Target, RibT from Lactobacillaceae: MLVKYKNDYEKIAMGLLSFVPDLKPLDHLQTEMALYQNDPEYLLYLWRPADSRDFAGVVGVQVSQDIILVRHISLMPSERGTHQTFMVFDELAKLYPHQKLMGTFETTPLLVKWEKQRGEEPTPPEDDPR

Starting binder, a 125-residue nanobody: EVQLVESGGGLVQPGGSLRLSCAASGFTISDYAVAWFRQAPGKEREGVSGINTGYGRTYYADSVKGRFTISSDNAKNTVYLQMNSLRPEDTAVYYCARAKPEPGGYIDLASLDYWGKGTLVTVSS

Predicted structure:
């Protein structure tokens, strides 16, 4: 279950994001948090597994008309696995049924694997530059 | 006019090396990100490496980490891909493409707007 970030969750959200190696330094983490706090296009969701009272993951996105850019996905070490990551992407796709999930250089391989396991080939990157 | 021109492809034996160049014109590479992609026969185009020169971050696909090195020369407005320890599975047409940088030095692969024509790399005995 994805829960939209609110300021009450700042400490736990920062803790979960700090598992991303690039966000371990405090100044990098604070810069990332500022996007989610100040820019309406940048949204953060906390993930609560079924039968858990605790947040075990976080996903940061940039929202546009046609695309949801997955910037970061981070799970607690005890929840790390392809299955749990795919559950988060499934929930995110349900929240945004009219947009396509796309990624950064780092998150795209996970999204490609996710699309493949759903029994459909992922939409290939655009081959036709204008 | 924005253009990206790849060069440096060719035929090489397994274990060999090549250096690819992506010469940019019509924009300053330090204001953008540049990524290398490749497409092998019968396969989908895949990301290989990327660089956000303004932030100084580099990215590598797992299949090329430790063998490939991306770099830039801002004075020449050119991005390079040094490919070492080449394998037959590295055979592909290699393309460079321009992307918008994301805050924090990440590269948005949904923002690819200009592509080069590609350069062929063949790794064969």
């Amino acid at each position: 279950m994805l829960v939209k970030y609110k300021n009450d969750y700042e400490k736990i959200a920062m803790g979960l994001l700090s598992f991303v190696p690039d966000l371990k330094p405090l100044d990098h983490l604070q810069t990332e948090m500022a996007l989610y706090q100040n820019d309406p296009e940048y949204l953060l969701y906390l993930w609560r597994p079924a039968d858990s009272r605790d947040f075990a993951g976080v996903v940061g996105v940039q929202v546009s008309q046609d695309i949801i850019l997955v910037r970061h996905i981070s799970l607690m070490p005890s929840e790390r696995g392809t299955h749990q990551t795919f559950m988060v992407f499934d929930e995110l796709a349900k929240l945004y049924p009219h947009q396509k999930l796309m990624g950064t250089f780092e998150t795209t391989p996970l999204l490609v694997k996710w699309e493949k396991q759903r029994g459909e080939e992922p939409t290939p990157p655009e081959d036709d530059p204008r | 006019e924005v253009q990206l021109v790849e060069s440096g492809g060719g035929l090489v034996q397994p274990g060999g090396s090549l250096r690819l160049s992506c010469a940019a014109s019509g924009f300053t590479i330090s204001d953008y990100a540049v990524a290398w992609f490749r497409q092998a026969p019968g396969k989908e185009r895949e990301g290989v490496s990327g660089i956000n020169t303004g932030y100084g971050r580099t990215y590598y696909a797992d299949s090329v980490k430790g063998r490939f090195t991306i770099s830039s020369d801002n004075a020449k407005n050119t991005v390079y891909l040094q490919m070492n320890s080449l394998r037959p599975e590295d055979t592909a047409v290699y393309y460079c493409a321009r992307a918008k940088p994301e805050p924090g030095g990440y590269i948005d692969l949904a923002s690819l707007d200009y592509w080069g024509k590609g350069t062929l790399v063949t790794v064969s005995s």

The site on RibT combined nonpolar residues (L35, I67, L69, M102), polar residues (D22, Y42, R71, H72) and accessible backbone at G103 and F105. The nanobody engaged it mainly through CDR3, supported by R57 and Y59 in CDR2. Numbering is sequential along each chain and follows no antibody scheme.

All structures and binding outcomes were computed, and none was tested experimentally. Each round applied swaps to the incumbent, the best binder design so far.

## Round 1: E102T/P103R

With E102T/P103R, the nanobody was predicted to be a looser partner for RibT. Binder E102 had formed a salt bridge with target R71 and a hydrogen bond to Y42, while binder P103 lay against target L35. The variant could not be placed confidently. Removing an acid and adding a base near the target's arginine was plausibly unfavorable.

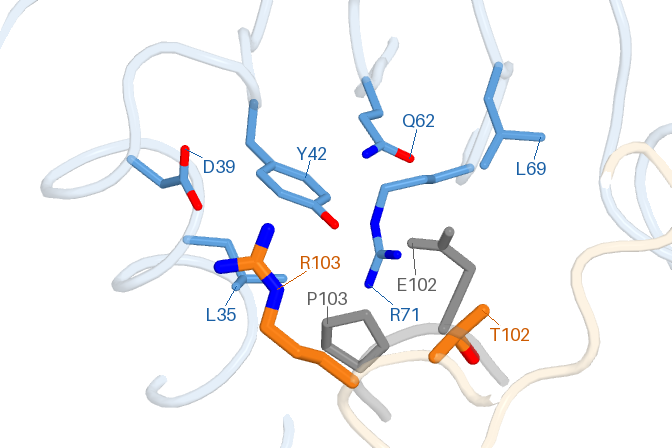
E102T/P103R overlaid on the earlier pose, with old side chains gray, new ones orange, and target residues including L35, Y42 and R71 blue. Dashes in these pictures mark polar contacts in a single prediction; only those that persist from model to model count as bonds in the text.

## Round 2: G104L/L109M

In the G104L/L109M variant, the modelled interaction was greatly strengthened, and it became the incumbent. Binder G104 had made no steady contact, whereas leucine reached target helix residues H28, T31 and E32. Binder M109 kept the backbone hydrogen bond to target G103, although binder P103 lost its bond to target R71. The added helix packing was a likely source of the gain, but neither swap was tested alone.

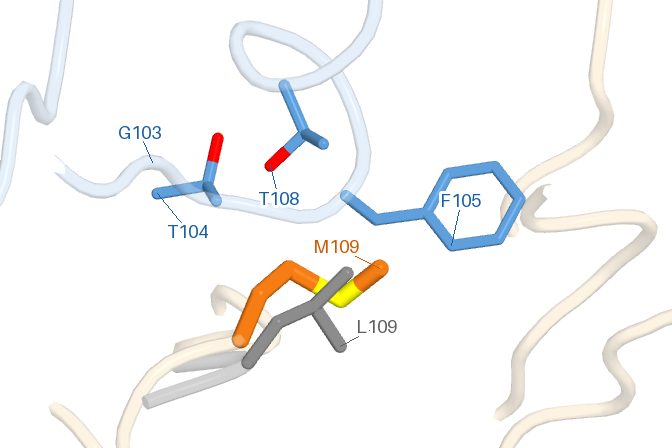
L109M beside target G103, T104, F105 and T108.

## Round 3: L104F/D108S

The L104F/D108S variant was predicted to bind far worse. Binder L104 had rested on the target helix and binder D108 on target L69, and no reliable pose emerged without them. A rigid aromatic ring may have fitted the helix poorly, though the serine could also have contributed.

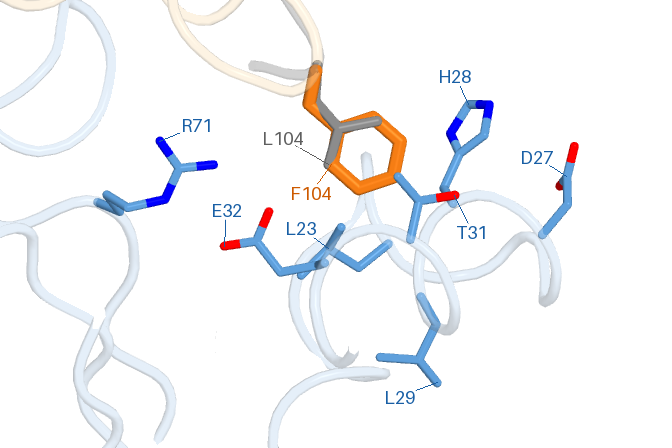
L104F near target H28, T31 and E32.

## Round 4: P103A

Predicted affinity for P103A declined steeply from the incumbent. Binder P103 had contacted target L35, and the alanine variant had no well-defined placement. Because proline restricts the backbone, it may have held CDR3 in shape as well as supplying nonpolar contact.

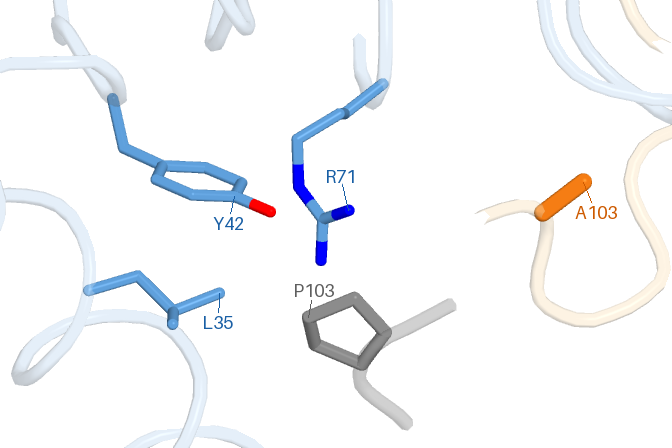
P103A overlaid on the earlier pose, with target L35, Y42 and R71.

## Round 5: Y59T/Y106H

For Y59T/Y106H, computed binding went down sharply. Binder Y106 had hydrogen-bonded to target D22 and H72 and lain against both and R71; histidine retained only the H72 contacts. Binder T59 still touched target F105 and gained a hydrogen bond to target E106, which also formed a salt bridge with binder R57. The new polar contacts apparently could not compensate for losing the tyrosines.

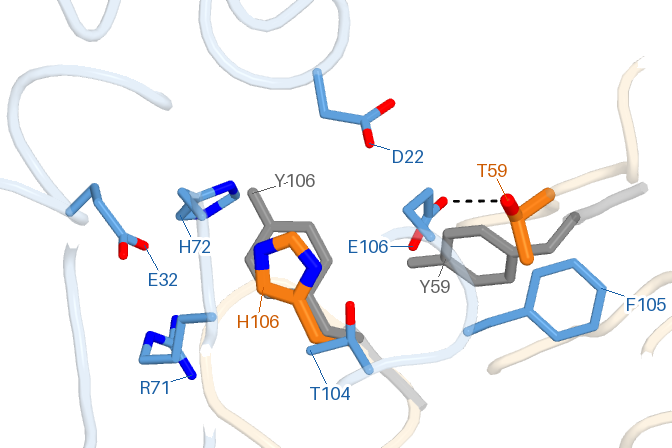
Y59T/Y106H with target D22, R71, H72, F105 and E106.

## Round 6: Y106R

Introducing Y106R made the nanobody a much looser predicted partner. No dependable pose remained once the tyrosine spanning target D22, R71 and H72 was replaced. Arginine could in principle pair with the aspartate, but it lacks the aromatic ring and may have been repelled by target R71.

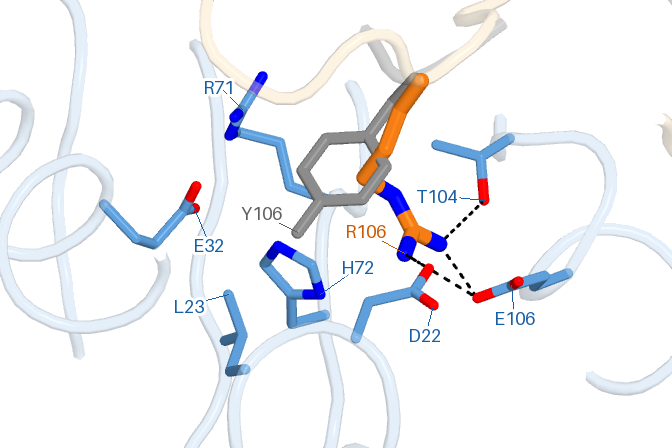
Y106R near target D22, R71 and H72.

## Round 7: A110I

In the A110I variant, the modelled interaction was greatly weakened. Isoleucine contacted target I67 and M102 just as alanine had. However, binder M109 lost its packing against target G103 and T104, and binder D108 now touched the latter. The bulkier residue may have displaced the adjoining part of CDR3.

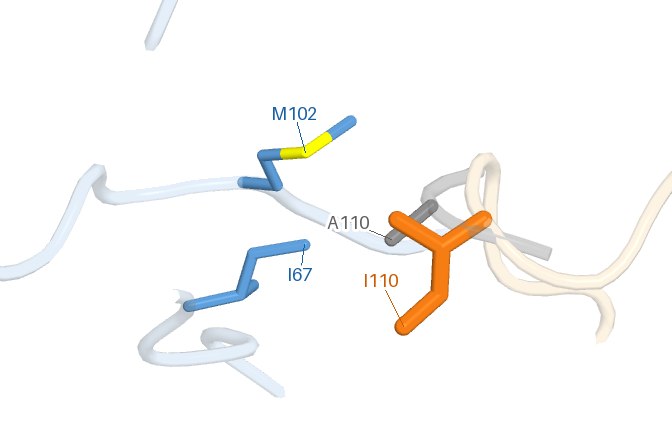
A110I against target I67 and M102.

## Round 8: G50A/Y106W

The G50A/Y106W variant was expected to bind far worse. Binder G50 had only grazed target F105, while binder Y106 had bonded to target D22 and H72. The variant's position was uncertain. Tryptophan is larger than tyrosine and lacks its hydroxyl, which could have mattered, as could the added methyl at binder position 50.

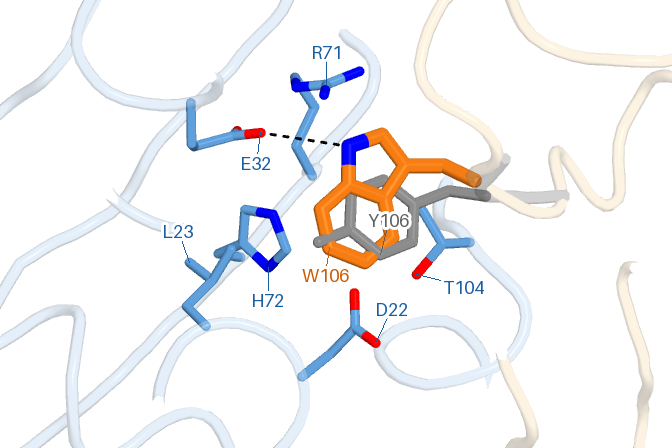
Y106W beside target D22, L23, R71 and H72.

## Round 9: M109I/A110P

Predicted affinity for M109I/A110P improved over the incumbent, and both swaps were carried forward. Binder I109 preserved methionine's contacts, including the backbone bond to target G103. Binder P110 added target L69 to the I67 and M102 contacts, and binder I107 gained packing on target F105. Proline's compact ring may have fitted where isoleucine had not, although the two swaps were not separated.

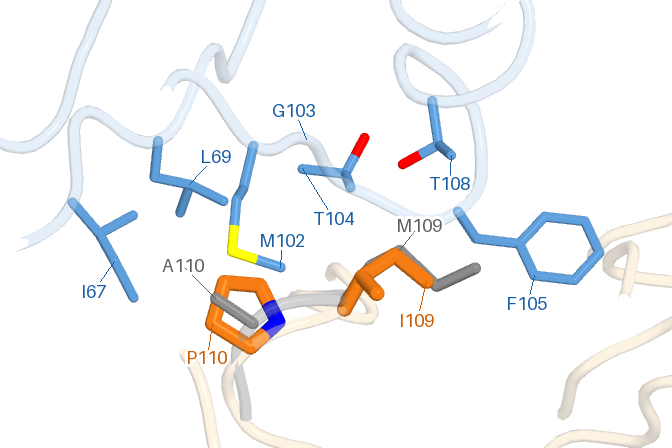
M109I/A110P with target I67, L69, M102, G103 and F105.

## Round 10: P101L

With P101L, computed binding went down. Neither residue made steady contact with RibT, but binder E102 lost its salt bridge to target R71, while binder P103 regained a backbone bond to that arginine. The effect was probably indirect, through a change in loop shape.

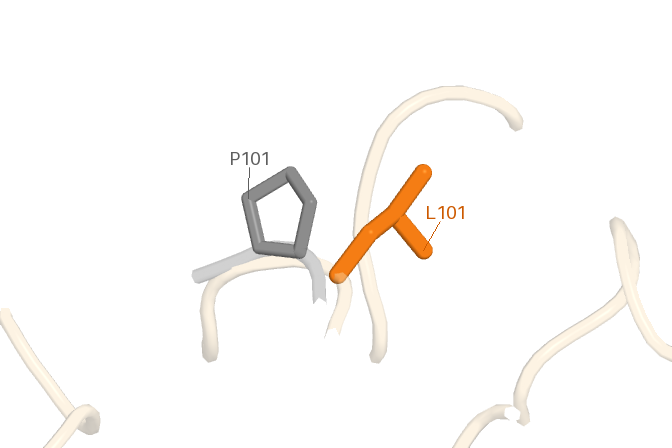
P101L, with no target residue close enough to be drawn.

## Round 11: I107L/P110L

Carrying I107L/P110L, the nanobody was predicted to be a far looser partner. Binder I107 had paired its backbone with that of target F105, and binder P110 had covered target I67, L69 and M102. No trustworthy pose was found. Crowding at binder position 110 would agree with round 7, though I107L may have shared responsibility.

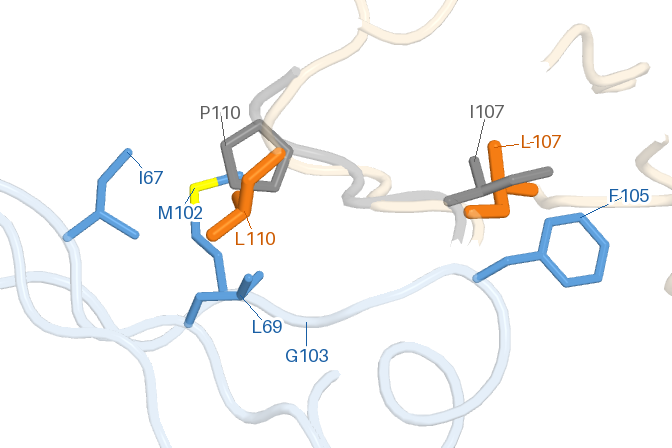
I107L/P110L overlaid on the earlier pose, with target I67, L69, M102 and F105.

## Round 12: L104T

In the L104T variant, the predicted interaction was much weaker. The incumbent's leucine lay against target T31, E32 and L35. Threonine lost the E32 contact and hydrogen-bonded to target R71. Nonpolar coverage of the helix therefore seemed more valuable here than the added polar bond.

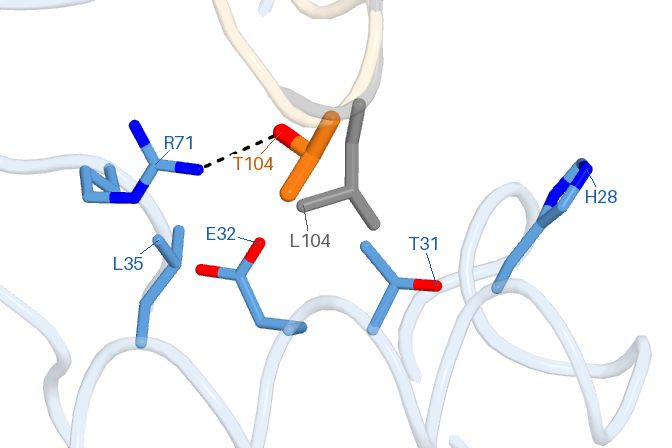
L104T near target T31, E32, L35 and R71.

## Round 13: D108V

The D108V variant was predicted to bind about as well as the incumbent, which was retained. Aspartate and valine both rested against target L69, suggesting that this contact did not require a charge and gained little from a nonpolar side chain.

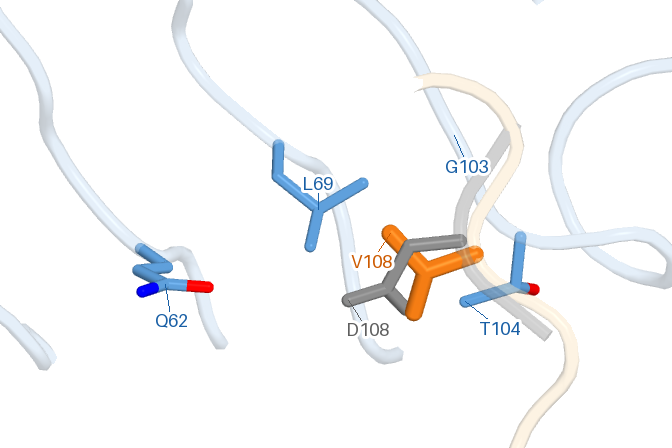
D108V with target Q62, L69, G103 and T104.

## Round 14: R57S/P110I

Modelled affinity for R57S/P110I fell far below the incumbent's. Serine removed the charge that had paired with target D22, and isoleucine replaced the proline on target I67, L69 and M102. The complex could not be modelled reliably. Either swap could have been responsible, although isoleucine at binder position 110 had already fared badly alone.

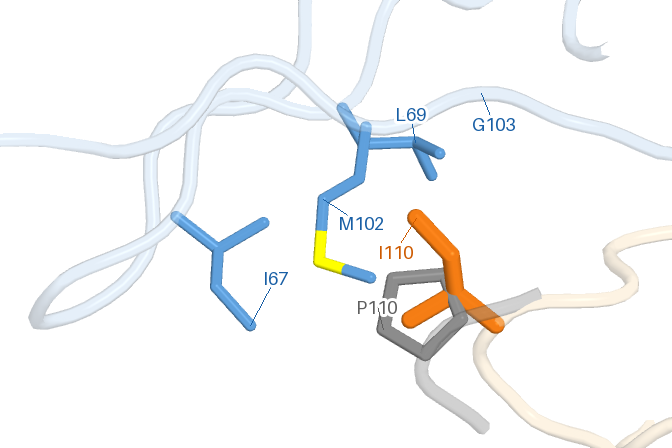
P110I beside target I67, L69 and M102.

## Round 15: E102D

With E102D, predicted binding went up, and the variant became the incumbent. Aspartate kept the salt bridge to target R71, while binder I109 lost its contact with target F105. A shorter, less flexible acid may have suited the pairing, but the contacts did not explain the gain.

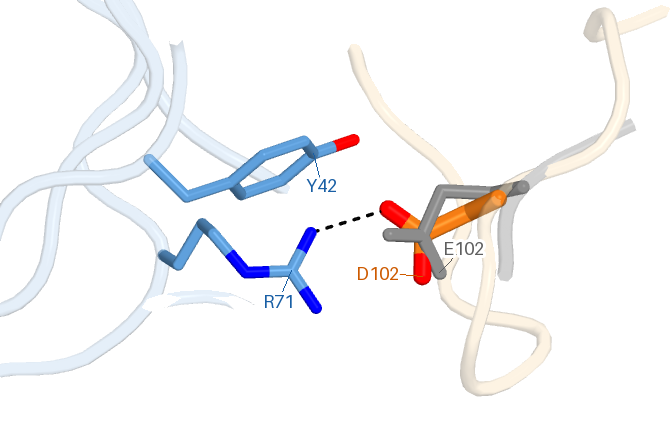
E102D with target Y42 and R71.

## Round 16: L104R/I109N

Introducing L104R/I109N gave RibT a much looser predicted partner. Binder L104 had contacted target T31 and E32, and binder I109 had lain along target G103 and T104. The variant had no convincing placement. Both swaps put polar groups at packing positions, a likely cost even with acidic target E32 nearby.

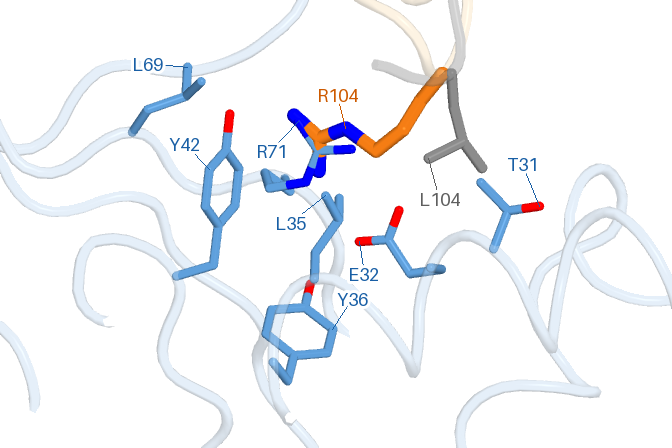
L104R overlaid on the earlier pose, with target T31, E32, L35 and R71.

## Round 17: G50S/Y106V

In the G50S/Y106V variant, the computed interaction was severely weakened. The pose was unresolved, but valine could not supply the tyrosine's side-chain hydrogen bonding near target D22 and H72. Serine also added bulk where binder G50 had brushed target F105, so the cause was not isolated.

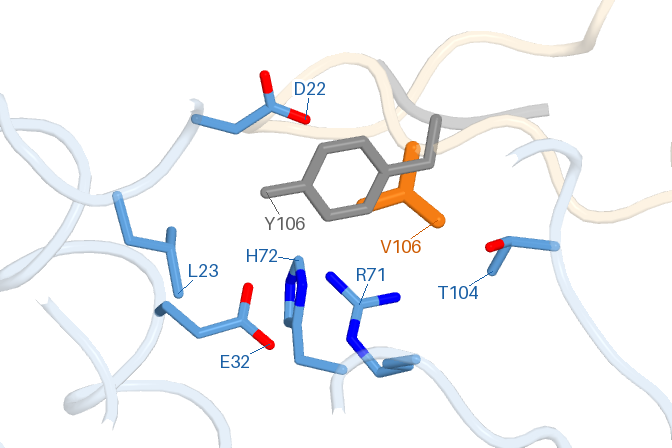
Y106V near target D22, R71 and H72.

## Final design

The best design was the round 15 variant, carrying E102D/G104L/L109I/A110P relative to the start. It was predicted to bind far better than the starting nanobody, with a confidently modelled interface.

Final sequence: EVQLVESGGGLVQPGGSLRLSCAASGFTISDYAVAWFRQAPGKEREGVSGINTGYGRTYYADSVKGRFTISSDNAKNTVYLQMNSLRPEDTAVYYCARAKPDPLGYIDIPSLDYWGKGTLVTVSS

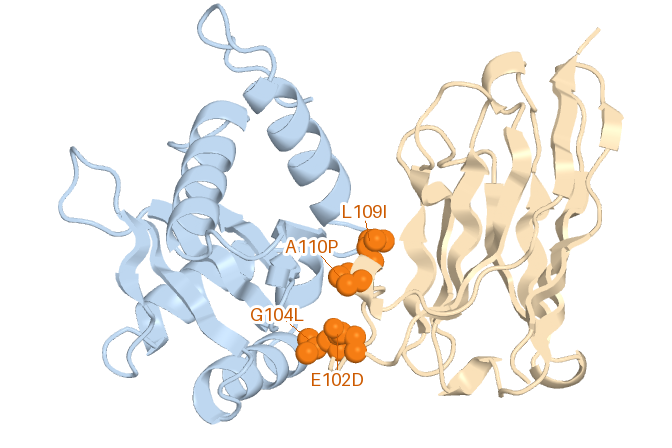
The final complex, with RibT pale blue, the nanobody pale orange and side chains that differ from the start as orange spheres.

## What RibT wants from a binder

The predictions favored a CDR3 whose backbone paired with target F105 and G103 through binder positions 107 and 109, both isoleucine in the best design. Around this pairing they favored closely fitted nonpolar residues: binder P103 on target L35, binder L104 on the target helix at T31 and E32, and compact binder P110 on target I67, L69 and M102.

The preferred polar contacts came from an acid at binder position 102, ideally aspartate, facing target R71, and from binder Y106 bridging target D22 and H72. In CDR2, R57 paired with target D22 and binder Y59 lay on target F105 and E106, though neither was varied alone. Binder position 108 accepted aspartate or valine.

In the binder, the predictions argued against replacing P101, P103 or Y106, placing a bulky branched residue at 110, or trading leucine's packing at 104 for a polar side chain.